The target was a carboxymuconolactone decarboxylase-like domain-containing protein from Actinomycetes. Its site was mostly helical and rich in positive charge, with a patch of aromatic and nonpolar side chains supplied partly by loops.

Target sequence: MSTPLYLDKAVPAAYAAATDLAREAGVAAEAAGLDRLLVELVNLRVSQLNSCAFCIDLHHRRAVRAGESERRLAVLPAWSETGLFTVQERAALALAESITTLPDADTRRRTEDDSRTVLGDGAFAAVAWVALTMNAFNRISMTSHHPVR

Starting design, a 70-residue minibinder: NQEEALKKLKEEVKSLLEKLYKYAEKKGKYTEEAKKLLEKFKNAKKKDEDFLDSMVFNAEDIFEKIKAEQ

At the start, binder Asp48, Glu49, Asp50 and Asp53 formed salt bridges among target Arg23, Arg36, Arg62 and Arg65. Further along the binder's third helix, Phe57 lay on the aromatic patch, and Asp61 paired with target Lys9 and Arg149. All structures and binding changes were computed predictions, not measurements. Each trial was made on the incumbent, the best design up to that point, and judged against it.

## Trial 1: Position 57

The replacement Phe57 to His altered the binder ring that rested on target Tyr6, Phe54, His146 and Pro147. It was predicted to reduce affinity greatly, and the starting design stayed. The variant could not be placed reliably on the target. A smaller, more polar ring probably suited this patch poorly.

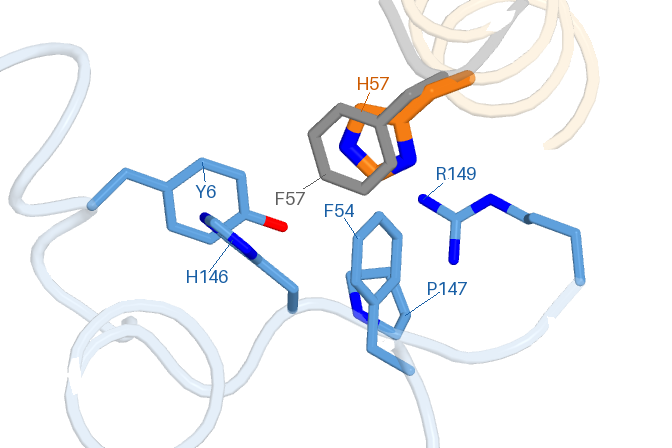
Binder Phe57 to His, with the old side chain gray, the new one orange, and target Tyr6, Phe54, His146, Pro147 and Arg149 blue. Throughout, dashed lines are the polar contacts of just the one model drawn; the description keeps to bonds found in a majority of the models.

## Trial 2: Positions 2 and 60

Gln2 to Tyr came with Glu60 to Tyr. Gln2, in the binder's first helix, had grazed target Arg36, Arg65 and Ala66, while Glu60, in the third, had leaned on target Arg149. The modelled grip tightened, and both replacements were carried forward.

Tyr2 lay against target Arg36 and Arg65 and hydrogen-bonded to Arg36, which lost its salt bridge to binder Glu49. Tyr60 stayed against Arg149. Aromatic rings pack well on arginine's flat charged group, which may explain the gain, though neither replacement was tried alone.

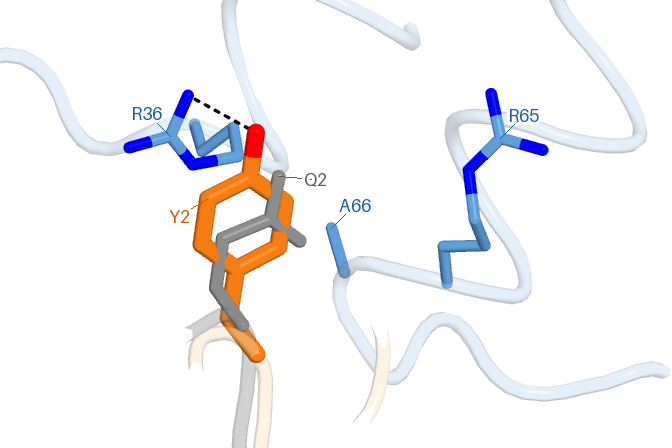
Binder Gln2 to Tyr beside target Arg36, Arg65 and Ala66.

## Trial 3: Position 2

Tyr2 to Ala removed the ring that met target Arg36 and Arg65. The binder appeared in the prediction to bind far less tightly, so Tyr2 stayed. Ala2 made no lasting contact, although binder Glu49 regained its bridge to Arg36. The tyrosine seemed to be worth much more than that ion pair.

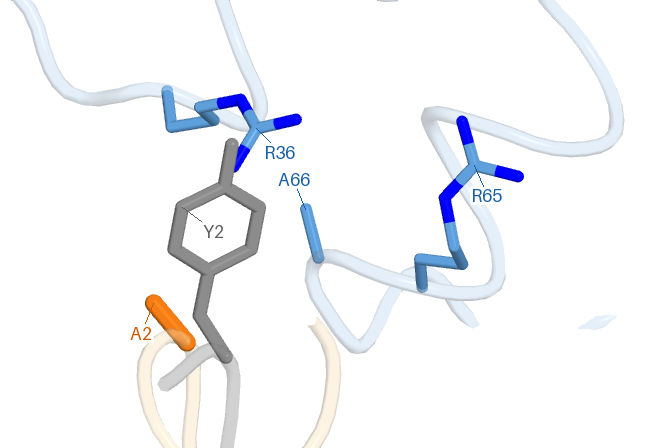
Binder Tyr2 to Ala beside target Arg36, Arg65 and Ala66.

## Trial 4: Positions 19, 42 and 58

This trial combined Lys19 to Glu, Lys42 to Leu and Asn58 to Asp, one in each binder helix. The lysines had no regular target partner, and Asn58 had only brushed target Lys9. The expected effect was weaker binding, and the set was dropped.

Positions 19 and 42 remained out of contact. Asp58 formed a salt bridge with Lys9 while binder Asp61 lost its own, so one ion pair may simply have displaced another. The contacts did not show which replacement caused the loss.

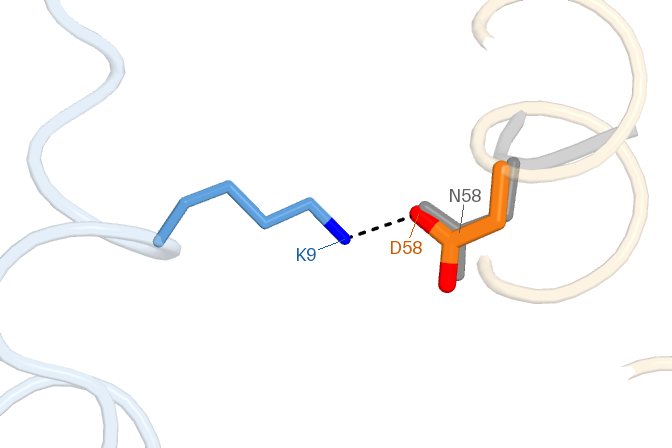
Binder Asn58 to Asp near target Lys9.

## Trial 5: Position 57

Phe57 to Thr put a small, branched side chain where the ring had covered target Tyr6, Phe54, His146 and Pro147. The predicted grip loosened, and the incumbent stood. Thr57 only skimmed Phe54, apparently being too short to span the patch.

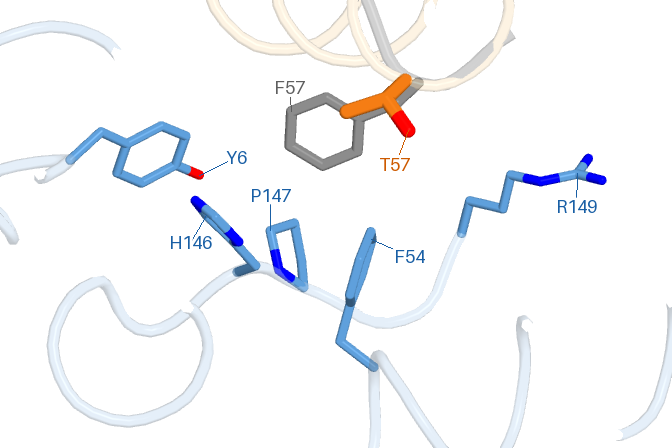
Binder Phe57 to Thr with target Tyr6, Phe54, His146, Pro147 and Arg149.

## Trial 6: Positions 2 and 9

Tyr2 to Phe and Leu9 to Ile both fell in the first helix. Both old residues had touched target Arg65, and Tyr2 had also packed and hydrogen-bonded with Arg36. Computed affinity fell sharply, and neither was kept.

The new residues retained the packing, but the hydrogen bond vanished and binder Ala5 lost contact with Arg65. The missing hydroxyl, isoleucine's branching close to the helix backbone, or both could have been responsible.

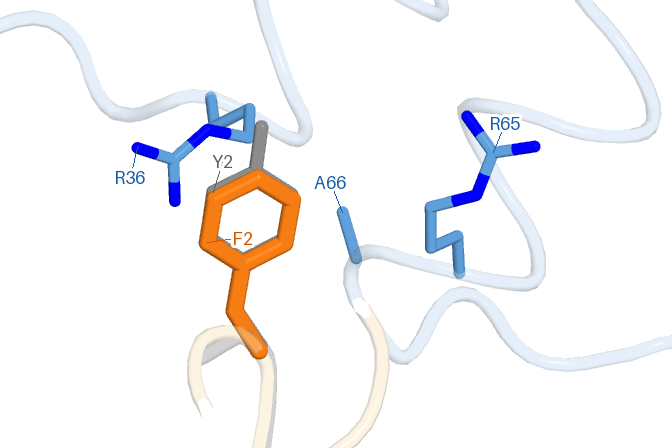
Binder Tyr2 to Phe beside target Arg36, Arg65 and Ala66.

## Trial 7: Position 61

Asp61 to Tyr exchanged the third-helix acid that bridged target Lys9 and Arg149 for an aromatic ring. The modelled grip tightened, and the variant became the incumbent.

Tyr61 settled against target Tyr6 and Lys9. Binder Phe57 gained contact with target Asp8, and binder Asn58 hydrogen-bonded to Lys9. Broader packing at the aromatic patch probably outweighed the lost salt bridges, which often contribute little when exposed to water.

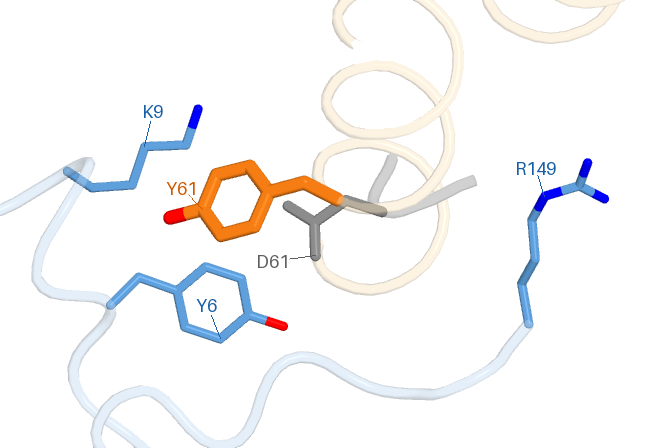
Binder Asp61 to Tyr with target Tyr6, Lys9 and Arg149.

## Trial 8: Positions 53, 57 and 61

Asp53 to Glu, Phe57 to Trp and Tyr61 to Lys ran along the third helix. Asp53 had touched target Leu58 and bridged Arg62 and Arg65; Phe57 had met target Tyr6, Asp8, Phe54 and His146; Tyr61 had met target Tyr6 and Lys9. The binder was predicted to bind far less tightly, and all were discarded.

No dependable binding arrangement emerged. A longer acid, a bulkier ring and a positive charge near Lys9 were all plausible causes.

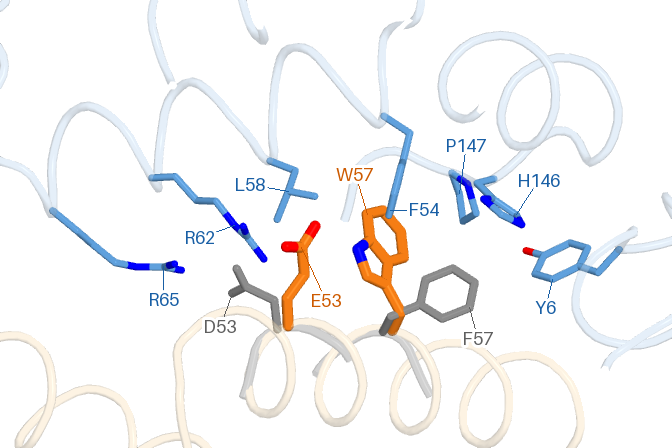
Binder Phe57 to Trp and Asp53 to Glu, overlaid on the earlier design's pose, with target Tyr6, Phe54, Leu58, Arg62, Arg65 and His146.

## Trial 9: Positions 9 and 57

Leu9 to Ser and Phe57 to Val shortened the side chains lying, respectively, on target Arg65 and on target Tyr6, Asp8, Phe54 and His146. Binding was expected to become much weaker, and the incumbent remained. The binder's placement was uncertain, perhaps because both helices gave up nonpolar surface at once.

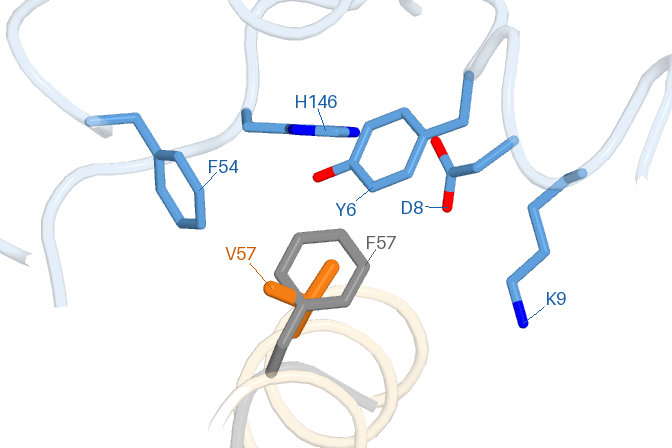
Binder Phe57 to Val with target Tyr6, Asp8, Lys9, Phe54 and His146.

## Trial 10: Position 57

Phe57 to His returned, now in a binder carrying Tyr2, Tyr60 and Tyr61, where the old ring touched target Tyr6, Asp8, Phe54 and His146. It reduced predicted affinity and was not adopted.

His57 lay against Tyr6 and His146 and hydrogen-bonded to target Asp8 and Arg149, but lost Phe54. The polar bonds apparently could not make up for phenylalanine's packing. The penalty was milder than in the first trial, possibly because the tyrosines helped hold the binder in place.

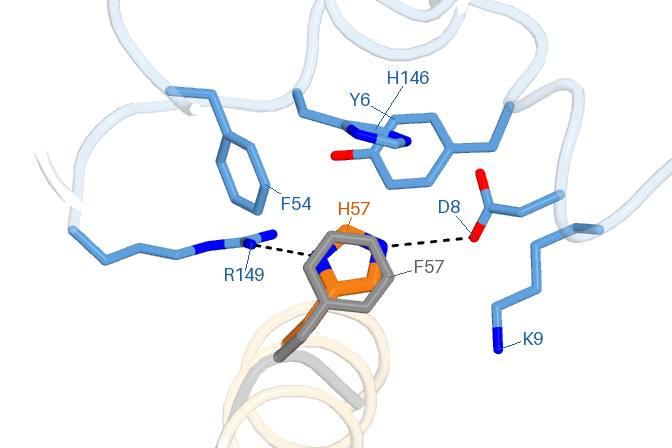
Binder Phe57 to His with target Tyr6, Asp8, Lys9, Phe54, His146 and Arg149.

## Trial 11: Positions 53 and 58

Asp53 to Gln neutralized the acid that touched target Leu58 and paired with Arg62 and Arg65, while Asn58 to Glu charged the hydrogen-bond partner of target Lys9. The computed grip loosened greatly, and the pair was set aside. No reliable complex was obtained. Losing the charge beside the arginines was a likely cause, but Glu58 could have contributed.

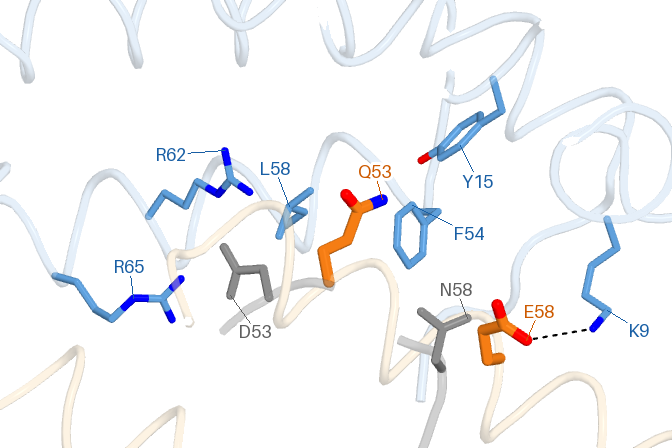
Binder Asp53 to Gln and Asn58 to Glu with target Lys9, Tyr15, Phe54, Leu58, Arg62 and Arg65.

## Trial 12: Positions 9, 53 and 58

Leu9 to Asp, Asp53 to Glu and Asn58 to Gln changed the packing on target Arg65, the bridges to Arg62 and Arg65, and the hydrogen bond to Lys9. As modelled, the binder bound far less tightly, leaving the incumbent unchanged. Its position was too uncertain to assign contacts. Extra negative charge seemed insufficient in itself, even at so basic a site.

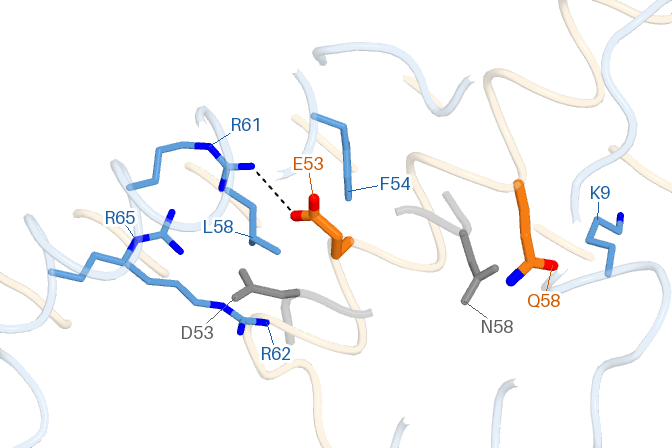
Binder Asp53 to Glu and Asn58 to Gln with target Lys9, Phe54, Leu58, Arg61, Arg62 and Arg65.

## Trial 13: Positions 6, 46 and 64

Leu6 to Ile in the first helix, Lys46 to Asn in a loop and Glu64 to Asp in the third helix involved residues with no persistent target contact in the incumbent. The expected effect was stronger binding, and all three were carried forward.

Asp64 formed a salt bridge with target Arg149, while Ile6 and Asn46 stayed off the interface. The shorter acid may have placed its charge better, though indirect effects of the others, such as removing a positive charge, could not be excluded.

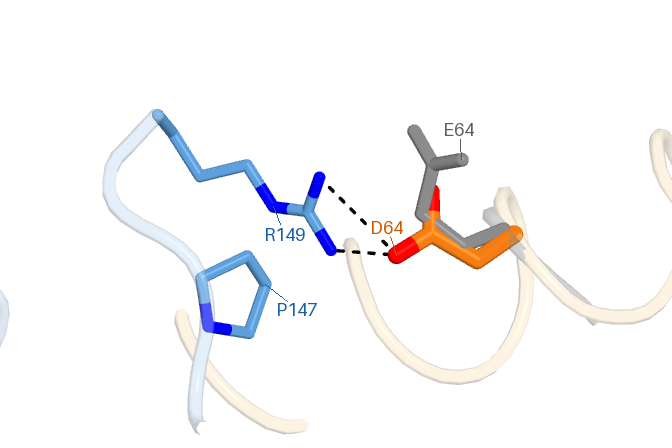
Binder Glu64 to Asp near target Pro147 and Arg149.

## Trial 14: Positions 56 and 58

Val56 to Glu accompanied Asn58 to Asp in the third helix. Val56 had lacked a regular target contact, and Asn58 had hydrogen-bonded to target Lys9. The change was predicted to be roughly affinity-neutral, so the incumbent was retained.

Glu56 bridged to target Arg61 and Asp58 to Lys9, while binder Phe57 lost contact with target Asp8. The new ion pairs may only have offset that loss and the cost of stripping water from their charges.

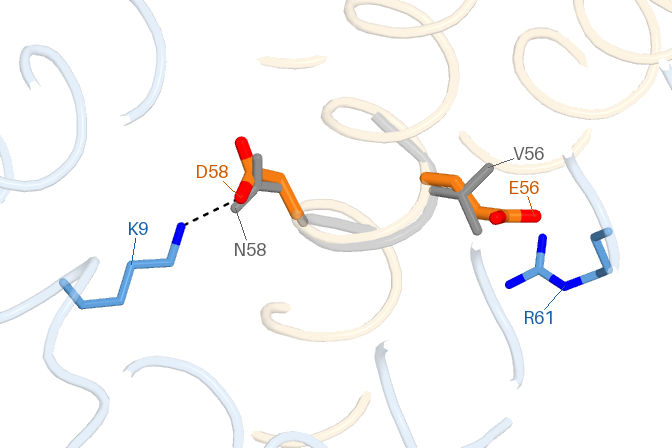
Binder Asn58 to Asp and Val56 to Glu near target Lys9 and Arg61.

## Trial 15: Position 61

Tyr61 to Leu put an aliphatic side chain where the ring had met target Tyr6 and Lys9. The modelled grip loosened sharply, and Tyr61 stayed. Leu61 reached Tyr6 but not Lys9, suggesting that tyrosine's length and flat face mattered beyond hydrophobicity alone.

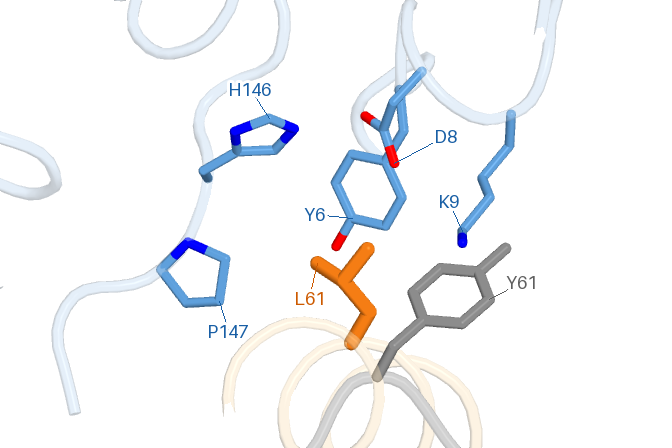
Binder Tyr61 to Leu with target Tyr6, Asp8, Lys9, His146 and Pro147.

## Trial 16: Positions 9 and 49

Leu9 to Glu was paired with Glu49 to Gly. Leu9 had rested on target Arg65, while Glu49 had bridged to that arginine and lain against target Arg62. The binder was predicted to bind much less tightly, and neither was kept.

Glu9 gained a salt bridge with Arg65, which Gly49 hardly reached. Binder Ile6, Asp53 and Tyr60 picked up target Arg65, Arg61 and Phe54, respectively, but binder Tyr2 and Ala5 lost packing and Asp50 lost its bridge to target Arg23. The interface seemed to have shifted, perhaps through losing leucine's packing or because glycine weakened the start of the third helix.

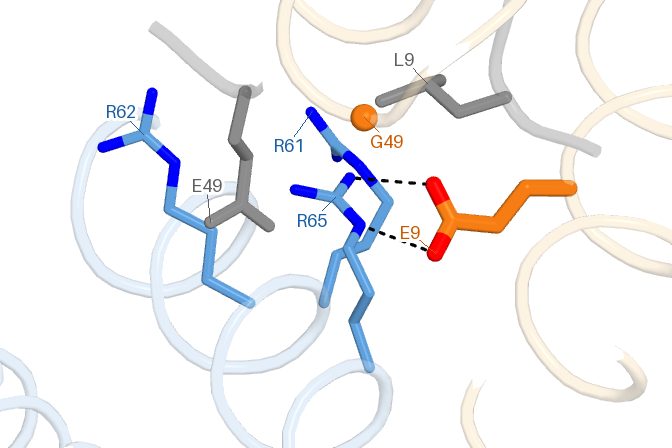
Binder Glu49 to Gly and Leu9 to Glu with target Arg61, Arg62 and Arg65.

## The final design and the target's preferences

The best design came from trial 13 and was predicted to bind far better than the start. It carried Gln2 to Tyr, Leu6 to Ile, Lys46 to Asn, Glu60 to Tyr, Asp61 to Tyr and Glu64 to Asp, and its interface was modelled with confidence.

Final sequence: NYEEAIKKLKEEVKSLLEKLYKYAEKKGKYTEEAKKLLEKFKNAKNKDEDFLDSMVFNAYYIFDKIKAEQ

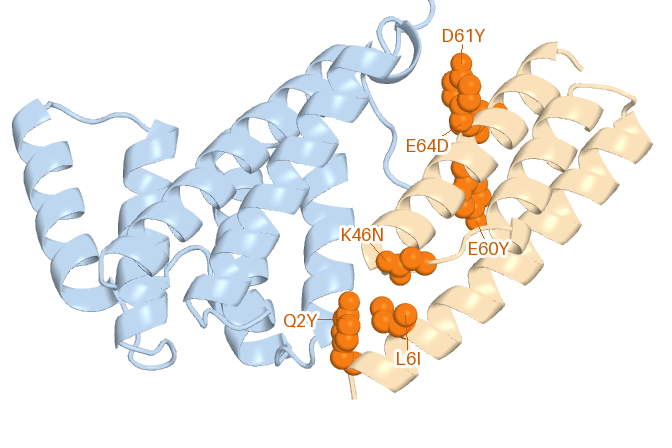
The final complex, with the target pale blue, the binder pale orange and the side chains that differ from the start as orange spheres.

The predictions favored an acidic center flanked by aromatic packing. Binder Asp48, Glu49, Asp50 and Asp53 met target Arg23, Arg62 and Arg65. The clearest individual preferences were phenylalanine at binder position 57 on the aromatic patch, tyrosine at 61 against target Tyr6 and Lys9, and tyrosine at 2 against target Arg36. Binder Leu9 on target Arg65, and binder Tyr60 and Asp64 at target Arg149, also seemed useful, but like Glu49 and Asp53 they were varied only in combinations.

The predictions argued against smaller or more polar side chains at 57, leucine at 61, alanine at 2, and combinations that disturbed Leu9, Glu49 or Asp53. Despite the site's positive charge, they favored preserving close packing over adding salt bridges at its expense.